Client: The target is a thioesterase family protein from Chloroflexota: MIIPLSQIPAPFTSSPVAIDRSWLDPNGHVNMAYFMVISERGLDQAWTAMGIGWEYARETGLSTFAAEVHTRYLRELMGNDTPTVTFHALEVDDKRLHGVSEIRNPAEGTVAATTEQLWLHVDLSTRRVTPWPGDVRERLEAWVAAHRVLGPVDWAGRGVKMPRR

The starting minibinder is: SELVYEKTEKFNHKGREVIVEVEIYRDEDGSYDIDLSIKIYEDGNLLLSIKALYYSSKKSLEEVLEIVDEFIAVVLKRN

Predicted starting complex, target first:
């Protein structure tokens, strides 16, 4: 369900994402590859709330593809953890959405991973990048505006580099 | 920190060109920092660029390499 513009949460936070036992390494930790799956499941909820998710794609034939994903893995997740995923919309233009997400472990009060994303709006029938419809663009602008209260993200918009040697 | 592993691979997967770059550094405390980049192209167009930084404080280099291999496998399976 699309969230009314007066009720936009800052940031969007998903319901808990269940961890599948098959994602665990021999030490009982979630393999870092499956942090991408956790992120996707949480972001599906954010996309639904912003009105650009599955229903939007079914109704319009327009969707979003990730062009770039930059992830930092900060802490392990265990099989019994119940992580949540946040979405912080940073910027939208005619055809792109720039945002950041955290995979959080609420029981520990920690951030397990951070992700920077660049999303492209795509016409599924032509496979071409296409402008947002006007009403959609206006809604996404409201999300970006609502999220300005969260402040700048100093690690976003920079290349991913190893710490100084 | 000290560079202890470096690999660049270029191959085709499902008709798409994949470029994988891995650098692993060992810190003074014996932990590892991993800089992993995966790019997937179709007909010369970049479809997806993934950059991942991973820090491992309690794993051997062999264990870290296994994690990197699994990460790459999952990316390829899902794309």
């Amino acid at each position: 369900m699309i969230i009314p513009l007066s009720q936009i949460p800052a940031p969007f936070t998903s319901s808990p994402v269940a961890i599948d036992r098959s994602w665990l390494d021999p030490n009982g930790h979630v393999n870092m590859a499956y942090f991408m799956v956790i992120s996707e499941r949480g972001l599906d909820q954010a996309w639904t709330a912003m009105g650009i998710g599955w229903e939007y794609a079914r109704e319009t034939g327009l969707s979003t593809f990730a062009a770039e994903v930059h992830t930092r893995y900060l802490r392990e997740l265990m099989g019994n953890d119940t992580p949540t995923v946040t979405f912080h919309a940073l910027e939208v233009d005619d055809k792109r959405l720039h945002g950041v997400s955290e995979i959080r472990n609420p029981a520990e009060g920690t951030v397990a991973a951070t992700t920077e994303q660049l999303w492209l709006h795509v016409d599924l029938s032509t496979r071409r990048v296409t402008p947002w419809p006007g009403d959609v663009r206006e809604r996404l602008e409201a999300w970006v505006a609502a999220h300005r209260v969260l402040g700048p993200v100093d690690w976003a918009g920079r290349g991913v580099k190893m710490p100084r040697r | 920190s000290e560079l202890v592993y470096e690999k660049t691979e270029k191959f085709n997967h499902k008709g798409r060109e994949v470029i994988v770059e891995v650098e692993i550094y060992r810190d003074e405390d014996g932990s590892y920092d991993i800089d992993l980049s995966i790019k997937i192209y179709e007909d010369g167009n970049l479809l997806l660029s993934i950059k991942a930084l991973y820090y491992s404080s309690k794993k051997s280099l062999e264990e870290v390499l296994e994690i990197v291999d699994e990460f790459i496998a999952v990316v390829l399976k899902r794309n």

Consultant: Every structure and binding outcome here is a model's prediction, not a measurement.

Client: What is your verdict on D35V/Y54W: a help, a hindrance, or neither?

Consultant: Neither, by prediction, so both are dropped. On the binder's third strand, V35 loses the aspartate's contact with target M162. On its fourth, W54 rests against target M32 and Y73 just as tyrosine does, so the larger ring finds no new partner.

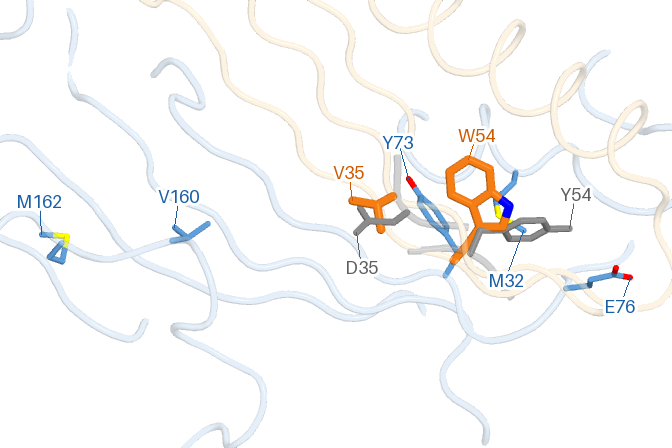
D35V/Y54W near target M32, Y73, E76 and M162, with old side chains gray, new ones orange and target residues blue. Only one of the repeated predictions is pictured each time, with dashes for its possible hydrogen bonds; the text goes by what most predictions agree on, which may be fewer bonds.

Client: Say whether I67E raises binding.

Consultant: It does in the model, making this the best design so far. On the binder's helix, glutamate keeps isoleucine's contact with target M32, and binder L48 gains one with target A67. Yet E67 also lies near the like-charged target D25, so the contacts don't readily explain the gain.

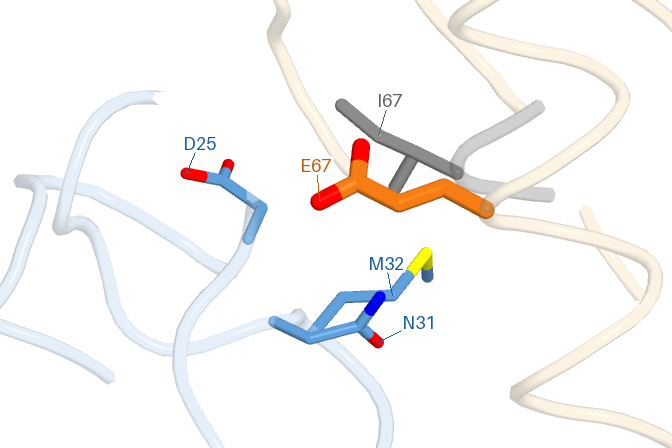
I67E with target D25, N31 and M32.

Client: With E67 kept, is binding enhanced by K51D?

Consultant: No, predicted binding is greatly diminished. This fourth-strand position keeps its backbone hydrogen bonds to target V69 and T71, but short aspartate loses lysine's contact with target H70. Binder L53 also parts from target R72. Strand pairing probably needs support from side chains.

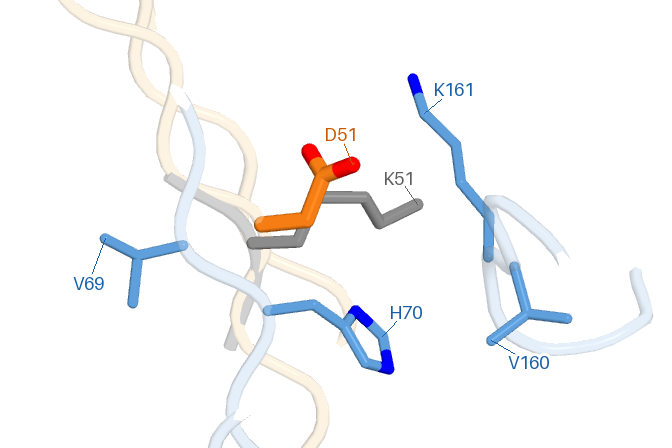
K51D with target V69, H70, V160 and K161.

Client: Is L47K worse at binding than the best design so far?

Consultant: No, they're predicted to be comparable, and L47 stays. Either side chain at this fourth-strand position only grazes target A66 and A67, which may be why adding a charge matters little.

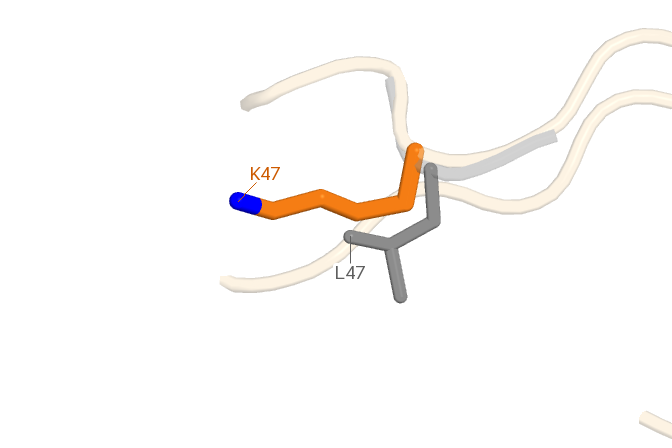
L47K, with no target residue near enough to draw.

Client: What's the likely effect of L53Q?

Consultant: A large predicted loss. Glutamine preserves the fourth strand's backbone bonds to target T71 and Y73, but trades leucine's contact with target R72 for a hydrogen bond to target H70. The binder also loses K59's salt bridge to target D25 and E70's hydrogen bond to target Y34. The new bond apparently cannot compensate.

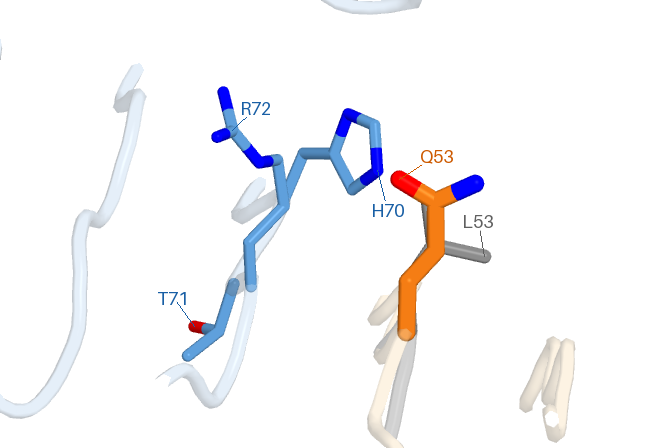
L53Q with target H70, T71 and R72.

Client: Real talk, is L47V/E67K bad news?

Consultant: Yes, modelled binding suffers badly. V47 stays as peripheral as leucine, while K67 only brushes target D25 and M32, loosening glutamate's contact with the latter. The binder shifts, and its K59 and E70 lose their bonds to target D25 and Y34. This design alone cannot apportion the blame.

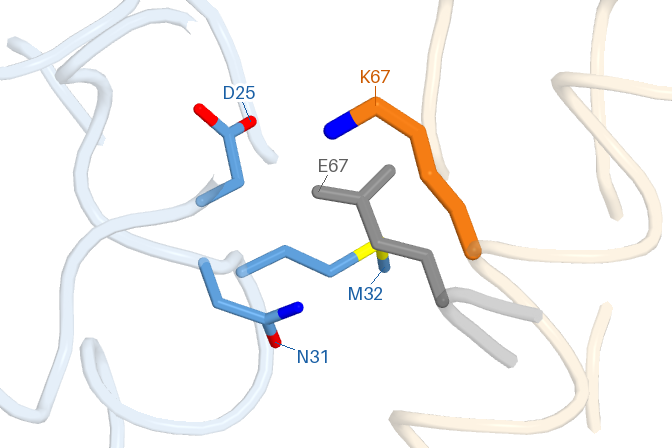
E67K with target D25, N31 and M32.

Client: Does E70I help, hinder, or neither?

Consultant: It's a predicted hindrance. From the binder's helix, E70 hydrogen-bonds to target N31 and Y34. Isoleucine has no polar group to do that and hardly reaches target N31 and A33. Binder V74 loses touch with target Y34 too.

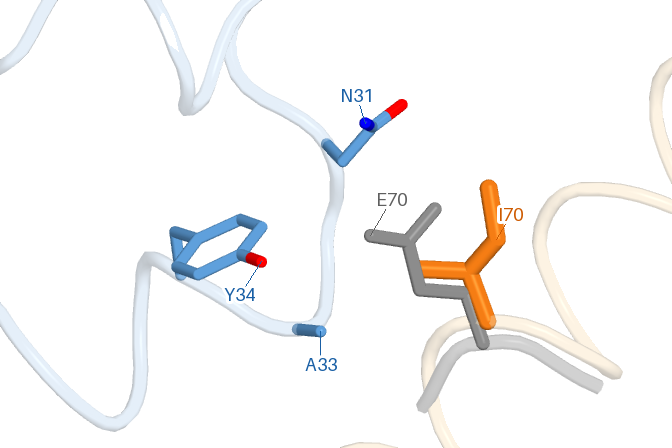
E70I with target N31, A33 and Y34.

Client: Say whether L53Y raises binding.

Consultant: It doesn't; it lowers it in the model. Tyrosine keeps leucine's backbone bonds and contact with target R72, reaches target V160, K161 and M162, and hydrogen-bonds to V160's backbone. But the binder shifts and its K59 loses target D25. Accommodating the ring may cost more than the extra contacts return.

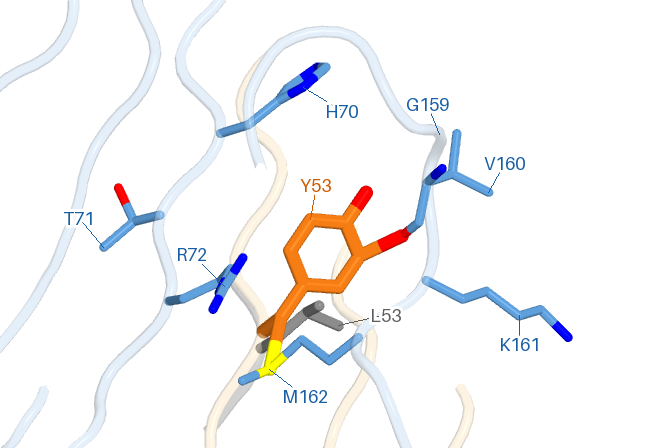
L53Y with target H70, T71, R72 and G159 through M162.

Client: Is binding enhanced by S49W?

Consultant: No, computed binding is diminished. Both residues pair the fourth strand's backbone with target A67 and V69, and tryptophan adds contact with target E68. No lost contact explains this, though a bulky ring may be a poor neighbor for that acid.

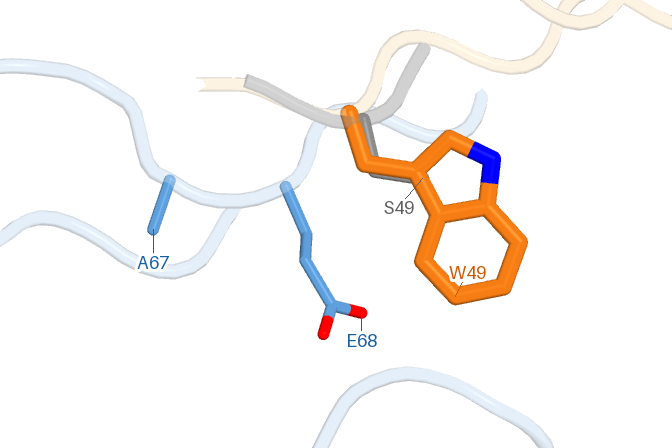
S49W with target A67 and E68.

Client: Is E70F worse than the best design so far?

Consultant: Yes, far worse by prediction. Phenylalanine lies against target N31, A33 and Y34 but forfeits glutamate's hydrogen bonds to N31 and Y34. Together with E70I, that suggests polar bonding matters more here than hydrophobic coverage.

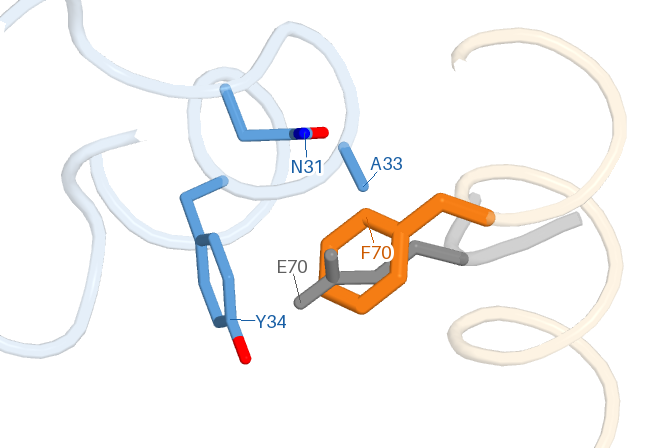
E70F with target N31, A33 and Y34.

Client: What's the likely effect of E67K alone?

Consultant: A large computed loss, even without L47V. Lysine turns the like-charge encounter with target D25 into a salt bridge, but gives up contact with target M32, and binder K59 loses its own bridge to D25. The lysines may compete for one partner.

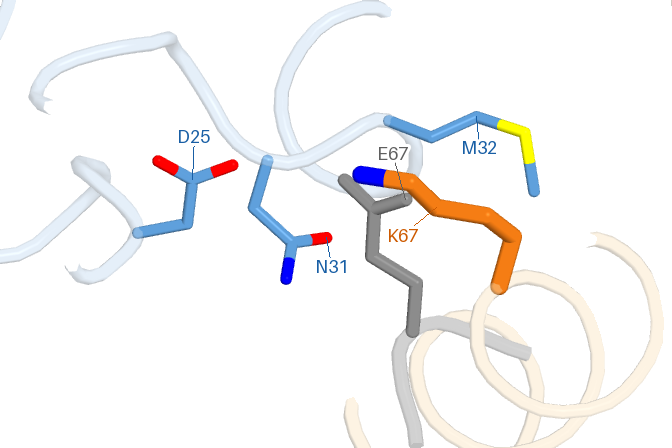
E67K with target D25, N31 and M32.

Client: Is Y54K bad news for binding?

Consultant: No, good news: predicted binding rises sharply, and I67E/Y54K becomes the best design so far. Lysine retains tyrosine's contacts with target M32 and Y73 and adds a salt bridge to target E76. Its carbon chain seems to stand in for the ring, while its tip supplies a charge that tyrosine and tryptophan lack.

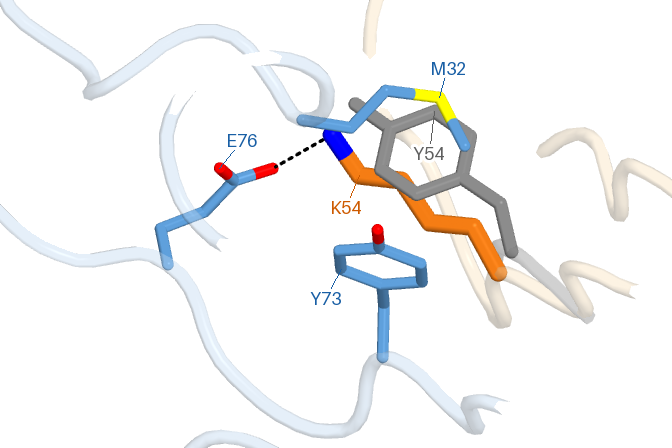
Y54K with target M32, Y73 and E76.

Client: On that design, what is your verdict on L47M?

Consultant: Neither help nor hindrance in the model, so leucine stays. Methionine, like leucine, merely skims target A66 and A67, again suggesting that this side chain contributes little.

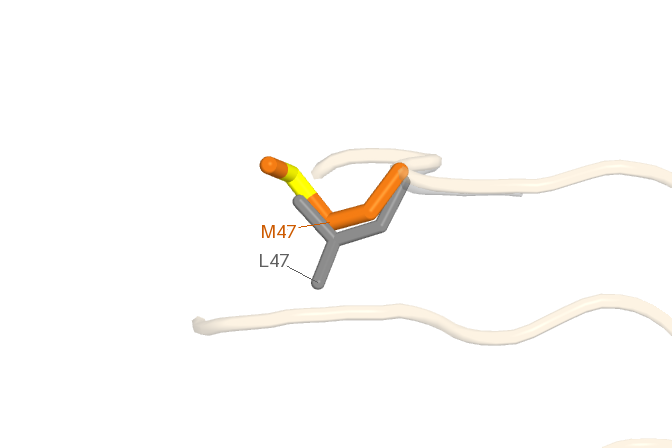
L47M, with no target residue near enough to draw.

Client: Say whether L53E/Y55P raises binding.

Consultant: It does, by prediction, and both join the best design so far. E53 gives up leucine's contacts with target V160 and M162 but keeps the backbone pairing, hydrogen-bonds to target H70 and forms a salt bridge with target R72. In the following loop, P55 sheds tyrosine's backbone bond to target Y73 and its contacts with target L74, M162 and P163. The bridge, which glutamine lacks, may explain the gain, but neither change is tested alone.

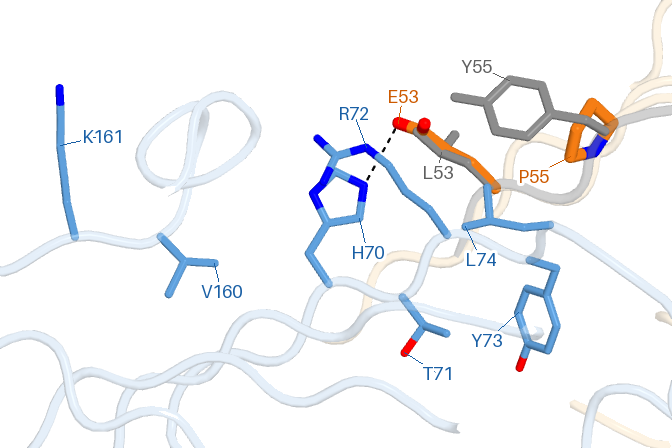
L53E/Y55P with target H70 through L74, V160 and K161.

Client: Is binding enhanced by E53M/E67L?

Consultant: No, the model has it diminished. M53 keeps the backbone bonds but loses glutamate's links to target H70 and R72. L67 scarcely meets target N31 and M32, whereas E67 by now nestles against both and hydrogen-bonds to M32's backbone. Either loss could be responsible.

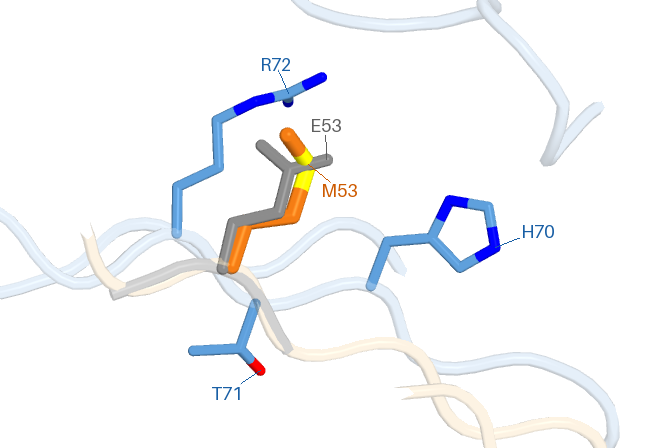
E53M with target H70, T71 and R72.

Client: Is A52L worse than the best design so far?

Consultant: Yes, it's predicted to be worse. On the fourth strand, alanine sits lightly by target M32, T71 and Y73, while leucine presses against M32 and Y73. The added contact doesn't explain the loss, though crowding might.

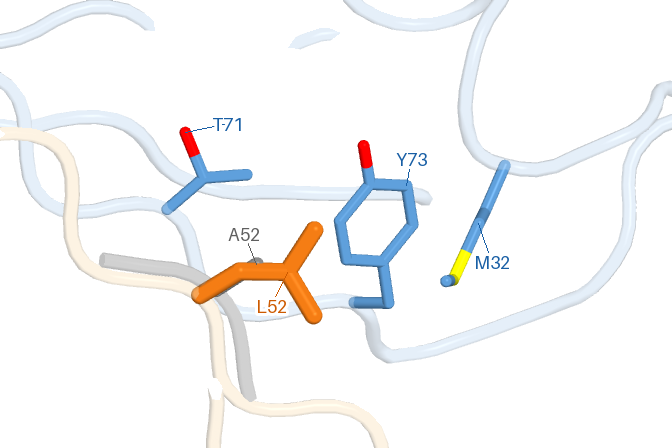
A52L with target M32, T71 and Y73.

Client: Which design is best overall?

Consultant: L53E/Y54K/Y55P/I67E, with a confidently modelled interface and far better predicted binding than the start: SELVYEKTEKFNHKGREVIVEVEIYRDEDGSYDIDLSIKIYEDGNLLLSIKAEKPSSKKSLEEVLEEVDEFIAVVLKRN

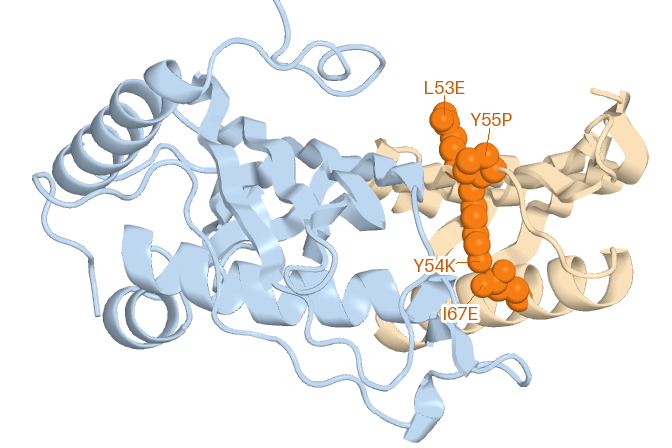
The final complex, with the target pale blue, the binder pale orange and side chains that differ from the start as orange spheres.

Client: What does this target want from a binder?

Consultant: The predictions favor a strand whose backbone, at binder positions 49, 51 and 53, pairs with target A67, V69, T71 and Y73. Along it they favor small residues at 49 and 52, lysine at 51 against target H70, and lysine at 54 reaching target E76. Glutamate at 53 facing target R72 is favored in company with P55. Position 47 appears tolerant.

On the binder's helix, they favor glutamate at 67 beside target N31 and M32, and at 70 bonding to target Y34. Hydrophobic F71, V74 and V75 cover the target patch of M32, A33, Y34 and M36, while binder R78 and K59 form salt bridges with target E40 and D25, though none of these five is varied.

The predictions disfavor bulk at 49 and 52, aspartate at 51, glutamine or tyrosine at 53, lysine at 67 and hydrophobic replacements at 70.